# An antibody Fv against CbtA, mutation by mutation

Target, the cytoskeleton-binding toxin CbtA of Escherichia coli: MKTLPVLPGQAASSRPSPVEIWQILLSRLLDQHYGLTLNDTPFADERVIEQHIEAGISLCDAVNFLVEKYALVRTDQPGFSACTRSQLINSIDILRARRATGLMTRDNYRTVNNITLGKYPEAK

Starting Fv: VH: QVQLVQSGAEVKKPGSSVKVSCKASGYTFTDSFMSWVRQAPGQGLEYLGIILVKNGVINYNEKFKGRVTITADKSTSTAYMELSSLRSEDTAVYYCARQRMFESKDSYGGFVWGQGTMVTVSS VL: DVVMTQSPLSLPVTLGQPASISCRSSQSLQYPLLPEDLYWFQQRPGQSPRRLIYKVSNRDSGVPDRFSGSGSGTDFTLKISRVEAEDVGVYYCMQSLKAPYTFGQGTKLEIK

This is the structural model for those sequences.
Amino acid sequence: MKTLPVLPGQAASSRPSPVEIWQILLSRLLDQHYGLTLNDTPFADERVIEQHIEAGISLCDAVNFLVEKYALVRTDQPGFSACTRSQLINSIDILRARRATGLMTRDNYRTVNNITLGKYPEAK
Amino acid sequence: QVQLVQSGAEVKKPGSSVKVSCKASGYTFTDSFMSWVRQAPGQGLEYLGIILVKNGVINYNEKFKGRVTITADKSTSTAYMELSSLRSEDTAVYYCARQRMFESKDSYGGFVWGQGTMVTVSS
Amino acid sequence: DVVMTQSPLSLPVTLGQPASISCRSSQSLQYPLLPEDLYWFQQRPGQSPRRLIYKVSNRDSGVPDRFSGSGSGTDFTLKISRVEAEDVGVYYCMQSLKAPYTFGQGTKLEIK
Repeated sequence: MKTLPVLPGQAASSRPSPVEIWQILLSRLLDQHYGLTLNDTPFADERVIEQHIEAGISLCDAVNFLVEKYALVRTDQPGFSACTRSQLINSIDILRARRATGLMTRDNYRTVNNITLGKYPEAK
Repeated sequence: QVQLVQSGAEVKKPGSSVKVSCKASGYTFTDSFMSWVRQAPGQGLEYLGIILVKNGVINYNEKFKGRVTITADKSTSTAYMELSSLRSEDTAVYYCARQRMFESKDSYGGFVWGQGTMVTVSS
Repeated sequence: DVVMTQSPLSLPVTLGQPASISCRSSQSLQYPLLPEDLYWFQQRPGQSPRRLIYKVSNRDSGVPDRFSGSGSGTDFTLKISRVEAEDVGVYYCMQSLKAPYTFGQGTKLEIK
């Protein structure tokens, strides 16, 4: 498989770390669905993110823990009732966030998938 | 430190409404949730609902949906709970309680309670 | 909803003797990497509840060390190693793992 040529002066970009991937996706999910930022949550602390990744906790489960704990209500669903509709995010929400943030490329797909599903570290 | 001061006791007739206020100080009002809990005489504690002050989004206990309205006024750092269509069973002490999202090992702030507001519903 | 069940509901204790209050949840309160969201409150007659223990075993500021909390999963215990007259009141456990937050029925501690 061949990648596109790298432009001069951009020979190598660092790939986002597992922590950075979580920061990017959490920021997107919290803002899109709940009107929150990372700084509104314990995930403002990179150490907290590292611990979740090391423990194999999925990104979906981490967000849904906050949703259930604080009774968060999705702000992106017209006509919903907080008492009768799930306020949780699902795997489709994760995939959409990955697409919106450039984390669904051929070069990063498997790595990001493993990190978001709690399978990291899978192999070193 | 964190302080929640509630409005005074109220005596109400069945079918009327009551609005209880909760003025907060000692923390950034928009960085927390405000919960409402009640306690009927001789009974335990019962959750009514929670507001995320930052964006005004509310989750109500289903038991009270349709009768309870929770709001917050950021400019006065004051939360409100209004209960309508009062019945004698609504006689209780009503508490506000502040919950901080960044609860880790900290001893200060999981739940800080207001002093309570007695609401008596009698004919 | 998570149901919290306390026992005993009434607890007469002789001054200076230990006391133990049990709290059971209808589902596990465990979440990886975090202590369970299990709290103990003391409510003296005519007062609002006061937090004693947060996150299972952590004493709140100003709470005497004769109070201790323990447990995991679904089973939790508040212990008072040596009951004093000022300990009279009703004790509640509460979960805040998920809304609506729910309380045990209360345990009334009295000096006999």

The site was largely helical. VH covered CbtA's Y34–P42 stretch, including the acidic D40, and Y70–V73. VL met Q51–I57, F65 and the charged neighbours E68 and K69.

All structures and binding outcomes here were predicted by computer, and none was measured. Antibody residues carry VH or VL and are numbered sequentially along each chain; unprefixed residues belong to CbtA. Each mutant was built on and compared with the incumbent, the best design so far.

## CDR-H3 and CDR-L1

VH F102Y changed a ring that lay against N39, D40, T41 and P42. It was predicted to be neutral and was not kept. Tyrosine held only T41 and P42, suggesting that either aromatic ring could cover this patch.

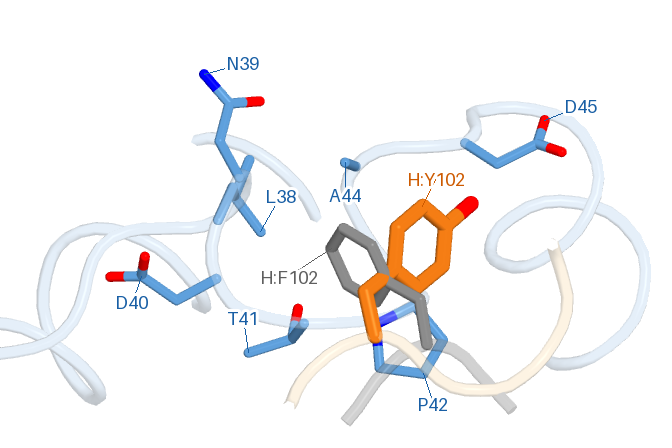
VH F102Y near N39–P42, with the old side chain gray, the new one orange and target residues blue. Dashes in these pictures mark polar contacts in a single prediction; only those that persist from model to model count as bonds in the text.

VH F102Y + VL L33G paired the same swap with removal of a leucine touching Q51, H52, A55 and I57. Predicted to be beneficial, the pair became the incumbent. Tyrosine again met T41 and P42, while glycine only grazed V48, Q51 and H52. Since tyrosine alone had been neutral, glycine probably made the difference, perhaps by letting CDR-L1 settle more easily against the helix.

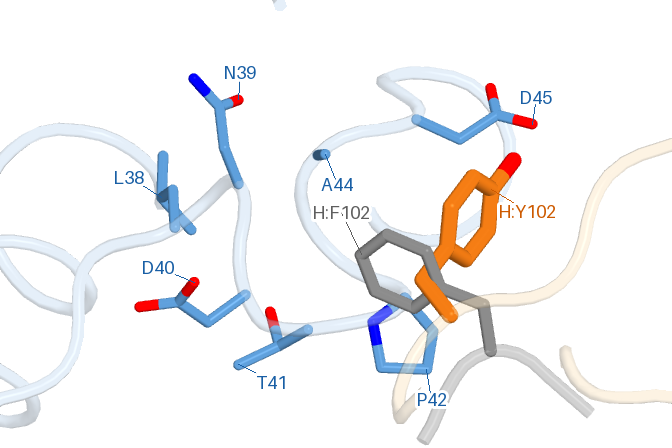
VH F102Y beside D40, T41 and P42.

VH M101R replaced a methionine that contacted D40, T41 and Y70. The prediction was neutral, and methionine stayed. Arginine kept the backbone hydrogen bond to Y70 and formed a salt bridge with D40, but lost packing against T41 and Y70, which may have cancelled any gain.

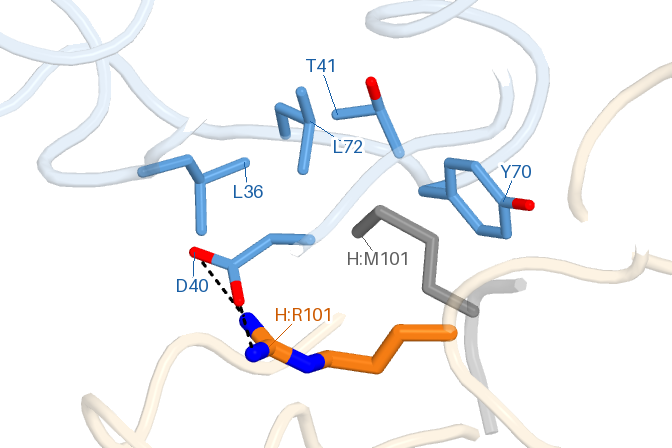
VH M101R among D40, T41 and Y70.

## Around K69–V73

VH L52V + VH N59W + VL Y101D altered residues that, respectively, brushed L36, rested on A71 and hydrogen-bonded to the K69 backbone. The combination was predicted to be deleterious. Valine and tryptophan kept similar contacts, but aspartate lost the hydrogen bond. Its shorter reach was a plausible cause, though not an isolated one.

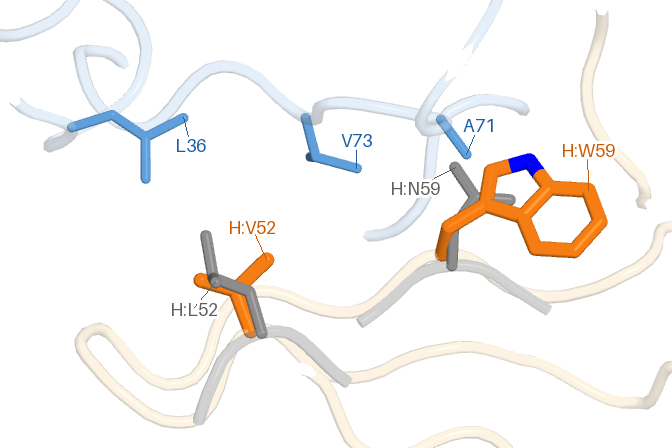
VH N59W + VH L52V with L36, A71 and V73.

VL S96Y enlarged a residue whose backbone hydrogen-bonded to K69. Predicted binding was essentially unchanged. Tyrosine kept that bond and added packing on K69, while VL A99 lost its backbone bond to E68, possibly an even trade.

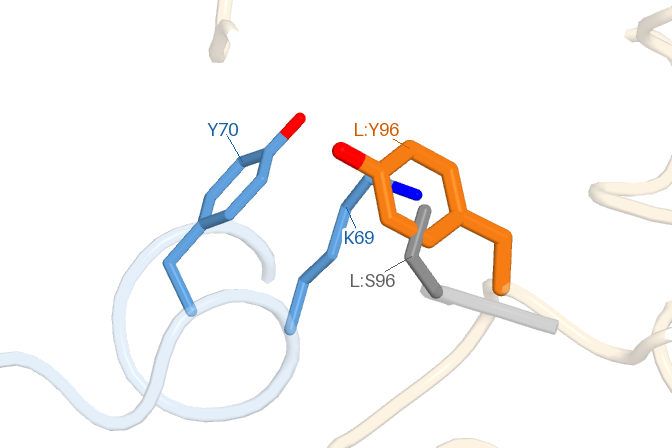
VL S96Y next to K69 and Y70.

VH V57N + VH M101I + VL S96A changed a valine on V73, the methionine on D40, T41 and Y70, and the serine bonded to K69. This mutant was predicted to be slightly beneficial and was carried forward. Asparagine touched L72 and V73 and hydrogen-bonded to the V73 backbone. Isoleucine still met D40, and both it and alanine preserved their backbone bonds. The new polar contact may have helped, but no mutation was tested alone.

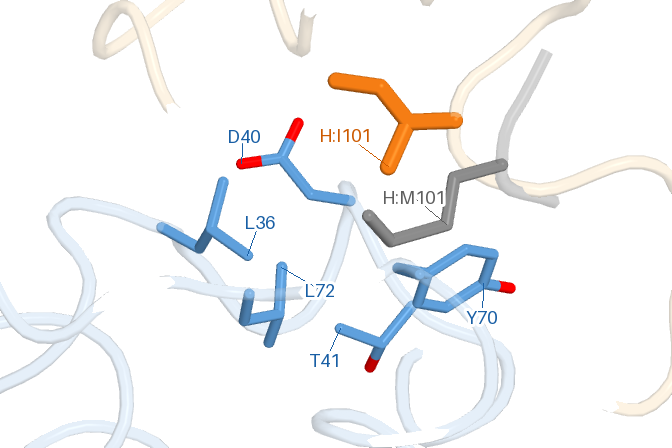
VH M101I near D40, T41 and Y70.

## CDR-H2 and the T41–P42 patch

VH N55Y + VH N57Y + VH Y102T replaced the asparagines bonded to the Y34 and V73 backbones, along with the ring on T41 and P42. The predicted effect was deleterious. VH Y55 found hydrogen bonds to G35 and D40, and VH Y57 to Y34, but the V73 bond disappeared and threonine made no lasting contact. The new bonds apparently could not repay those losses.

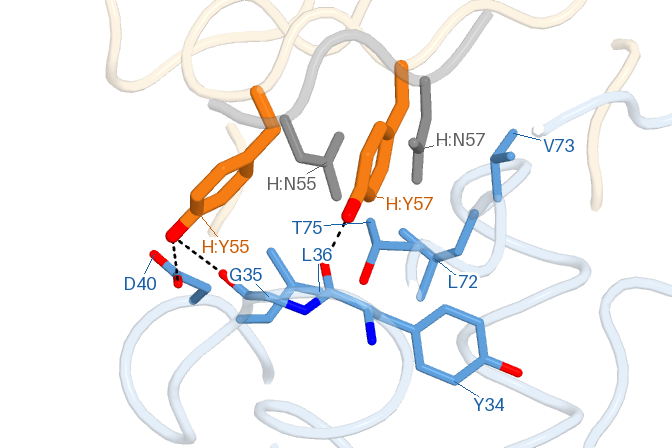
VH N57Y + VH N55Y with Y34, G35, D40, L72 and V73.

VH N57V + VH Y102F + VL G33L restored three starting residues, at positions then touching L72 and V73, covering T41 and P42, and skimming V48 and Q51. The reversion was predicted to be deleterious. Phenylalanine held its patch and leucine regained Q51, H52 and A55, but valine lacked the V73 hydrogen bond and VH I101 lost its bond to Y70. Those losses, or renewed crowding in CDR-L1, could have been responsible.

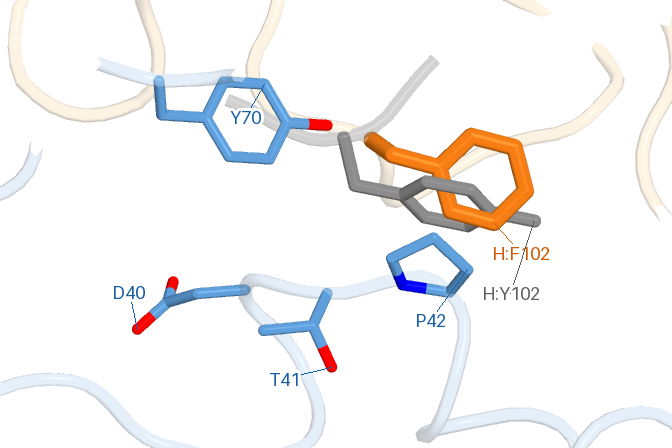
VH Y102F beside T41 and P42.

## The VL loops against the helices

VL K98W replaced a lysine lying against E68. It was deleterious in the prediction. Tryptophan reached both F65 and E68, but hydrogen bonds from VL A99 to E68 and from VL Y101 to K69 were lost. The bulky ring probably disturbed CDR-L3, and it removed a positive charge beside an acid.

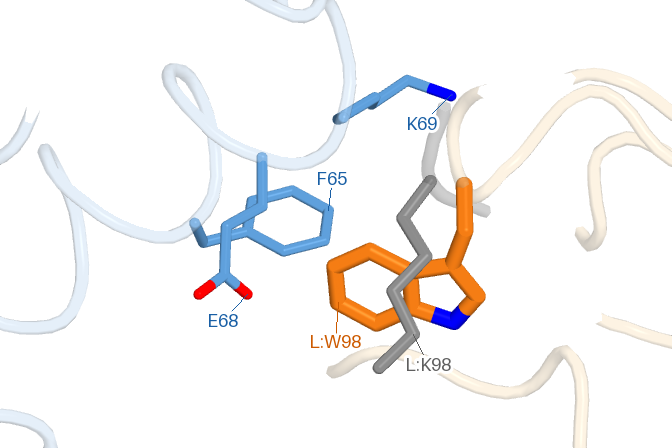
VL K98W with F65, E68 and K69.

VL P32V exchanged a proline resting on I57. The mutation was predicted to be beneficial, giving a new incumbent. Valine lay against Q51 and H52 instead. Removing proline's backbone constraint may have allowed a compact, branched side chain to fit this helix.

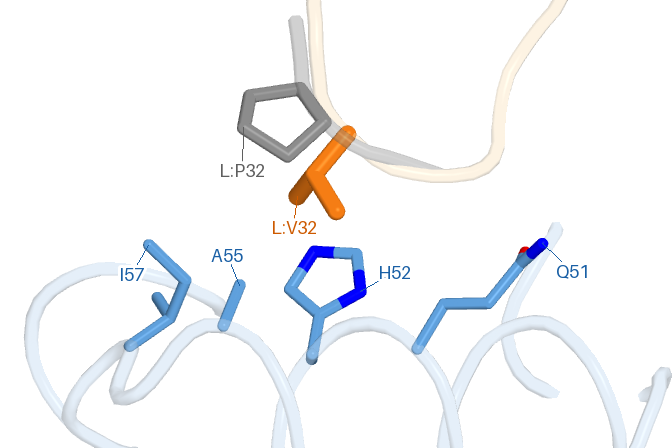
VL P32V near Q51, H52, A55 and I57.

VH I101L + VH S104G + VL A99M changed the isoleucine at D40 and Y70, a serine without stable contacts, and an alanine that touched A71 and bonded backbone to backbone with E68 and K69. Together they were predicted to be deleterious. Leucine kept isoleucine's contacts and glycine made none. Methionine leaned on Y70 and A71 but lost both backbone bonds, suggesting, without proving, that close approach needed a small residue.

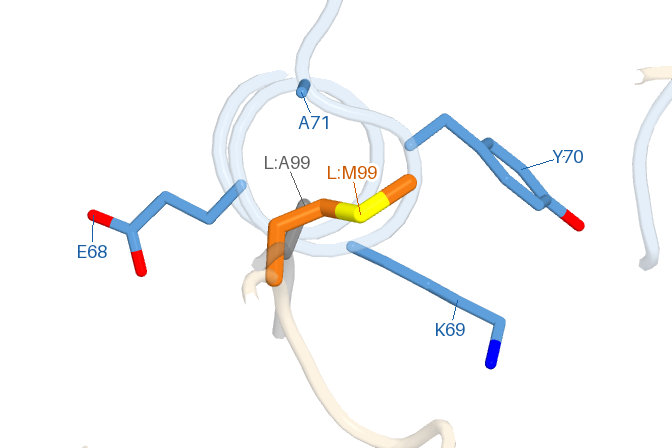
VL A99M along E68–A71.

## Y70, A71 and the supporting loops

VH F33M + VL D37E altered the ring on Y70 and the aspartate paired with K69. The mutant came out neutral in the prediction and was not adopted. Both interactions survived, so another hydrophobic side chain and a longer acid seemed adequate.

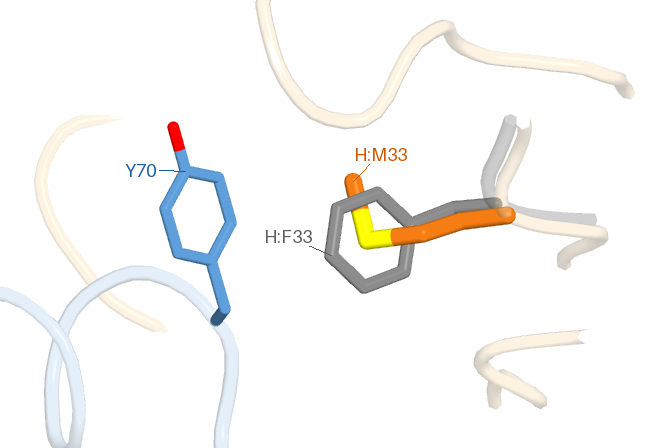
VH F33M against Y70.

VH K105P changed a CDR-H3 lysine with no persistent target contact. A deleterious effect was predicted. Proline made no contact either, but VH I101 lost its bond to Y70, VL A99 its bond to K69, and VH K54 its packing on D40. Proline may have reshaped the loop and shifted its neighbours.

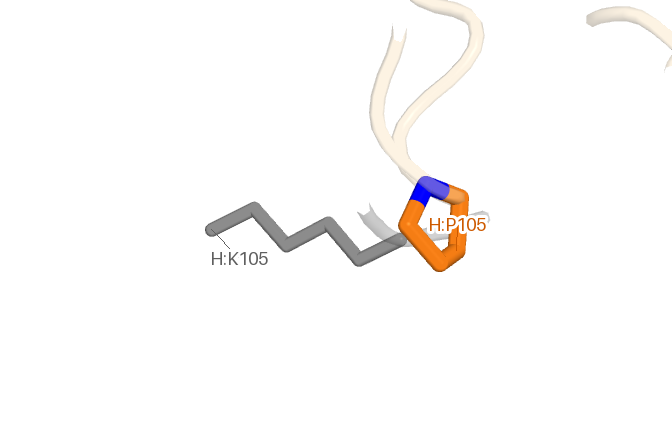
VH K105P, with no target residue near enough to draw.

VH F33M + VH M34I + VL E36D changed the ring on Y70 and two residues that did not engage CbtA. Predicted binding hardly moved. VH M33 again contacted Y70 and the other two stayed uninvolved, consistent with tolerance for conservative swaps there.

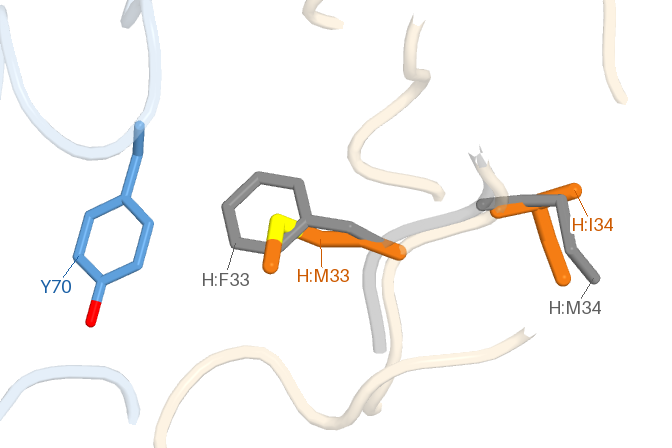
VH F33M + VH M34I, shown with Y70.

VH L52I rearranged the branching of a leucine that sat on L36. This was predicted to be neutral. Isoleucine only brushed L36, Y70 and L72, while VH N57 gained a bond to the A71 backbone, perhaps offsetting the looser fit.

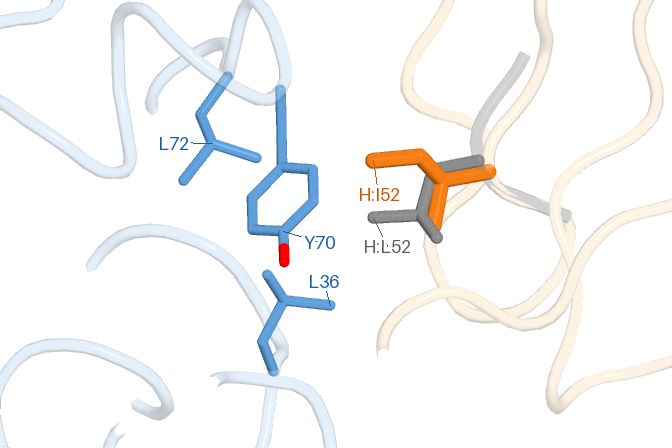
VH L52I among L36, Y70 and L72.

VH N59M replaced the asparagine on A71. With a neutral prediction, the incumbent stood. Methionine also rested on A71, so this contact apparently did not need an amide. VH I101 lost its Y70 bond here too, a sign that this loss alone need not be costly.

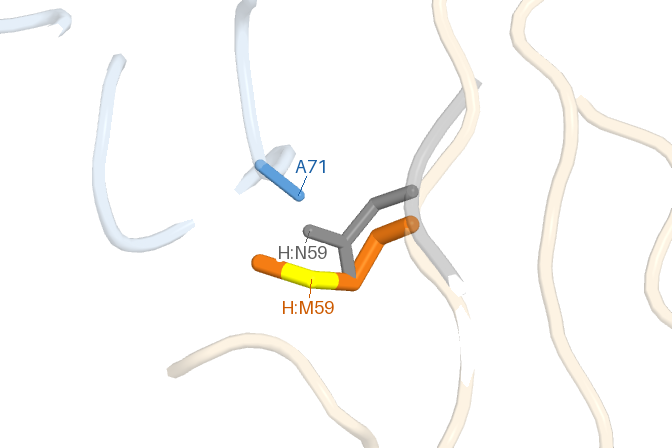
VH N59M beside A71.

## CDR-L1 at Q51 and CDR-L3 at K69

VL G33N added a side chain where glycine had skimmed V48 and Q51. It was predicted to be deleterious. Asparagine scarcely reached Q51, and the adjacent VL L34 came away from P42 and F65. Glycine may have permitted a loop shape that seated this leucine.

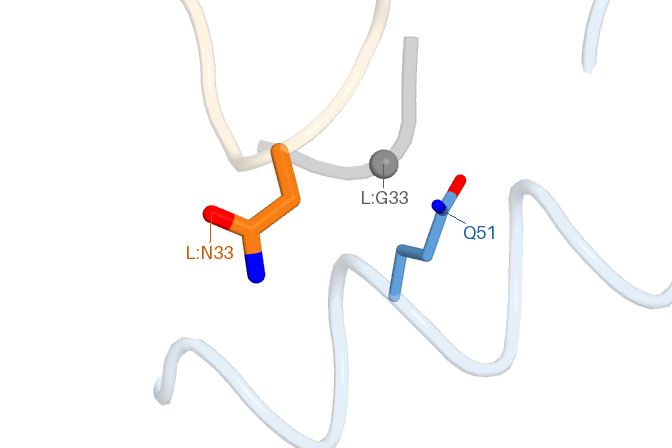
VL G33N near Q51, with the old binder superimposed on the new pose.

VL V32L lengthened the side chain on Q51 and H52. The prediction was deleterious. Leucine kept both and added I57, yet VL L34 again left P42 and F65. The extra bulk probably displaced the loop.

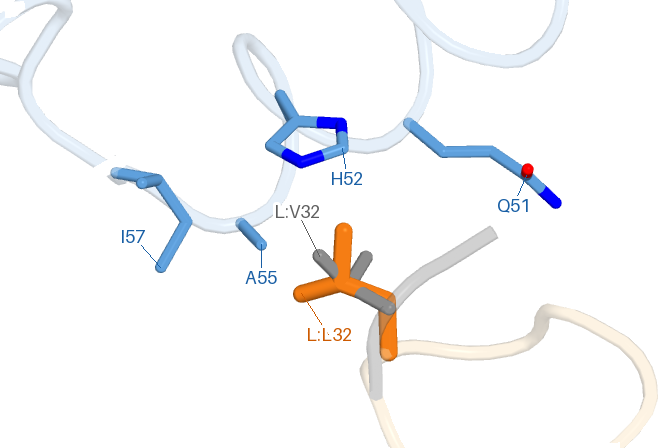
VL V32L with Q51, H52, A55 and I57.

VL G33L + VL A99M + VL Y101E changed the glycine near V48 and Q51, the alanine bonded to E68 and K69, and the tyrosine bonded to K69. This set was predicted to be deleterious. Leucine hardly met Q51, methionine touched Y70 and A71 without the backbone bonds, and glutamate made no stable contact. VL L34 also lost P42 and F65. Both loops seemed disturbed, so no single mutation could be blamed.

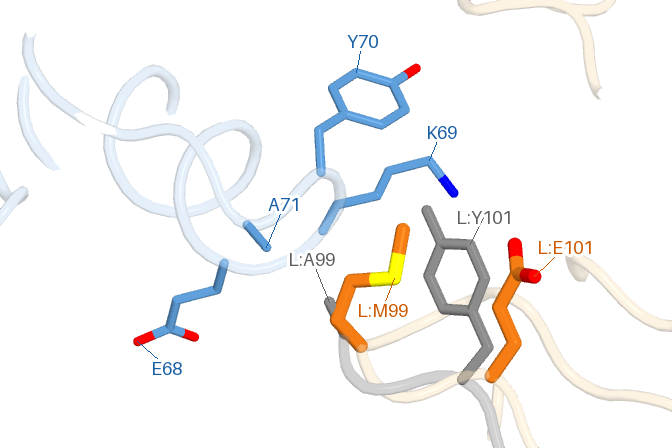
VL A99M + VL Y101E along E68–A71.

## The whole interface

The best design carried VH V57N + VH M101I + VH F102Y + VL P32V + VL L33G + VL S96A. Its predicted binding was far better than that of the starting Fv, with moderate confidence in the modelled interface.

Final Fv: VH: QVQLVQSGAEVKKPGSSVKVSCKASGYTFTDSFMSWVRQAPGQGLEYLGIILVKNGNINYNEKFKGRVTITADKSTSTAYMELSSLRSEDTAVYYCARQRIYESKDSYGGFVWGQGTMVTVSS VL: DVVMTQSPLSLPVTLGQPASISCRSSQSLQYVGLPEDLYWFQQRPGQSPRRLIYKVSNRDSGVPDRFSGSGSGTDFTLKISRVEAEDVGVYYCMQALKAPYTFGQGTKLEIK

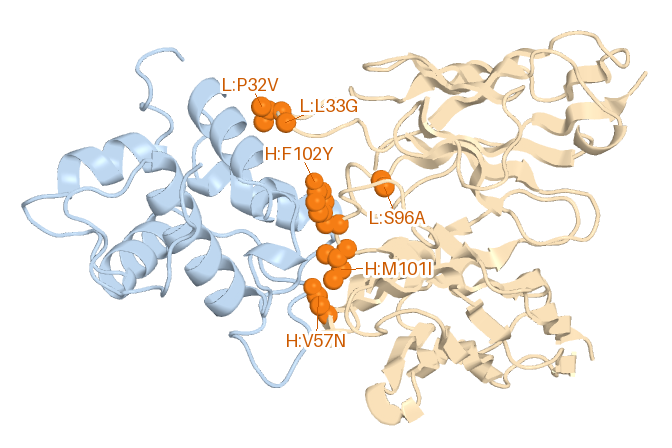
The final complex, with CbtA pale blue, the Fv pale orange and side chains that differ from the start as orange spheres.

The predictions most clearly favored a compact CDR-L1: valine at VL 32 against Q51 and H52, and glycine at VL 33, with VL L34 seated on P42, V48 and F65. Around E68 and K69, they favored complementary charges, lysine at VL 98 and an acid at VL 37. The better designs also kept a small VL A99 and a long, hydroxyl-bearing VL Y101, both bonded to the target backbone.

In VH, the favored designs had an aromatic ring at 102 over T41 and P42, asparagines at 55 and 57 bonding to backbone, and lysine at 54 beside D40, though the individual contributions were not isolated. VH 33, 52, 59 and 101 tolerated some substitution.

The predictions argued against larger residues at VL 32 and 33, tryptophan at VL 98 and proline at VH 105. From combined mutants only, they also disfavored methionine at VL 99 and acids at VL 101. Extra side-chain contact tended not to help when it unseated neighbouring residues.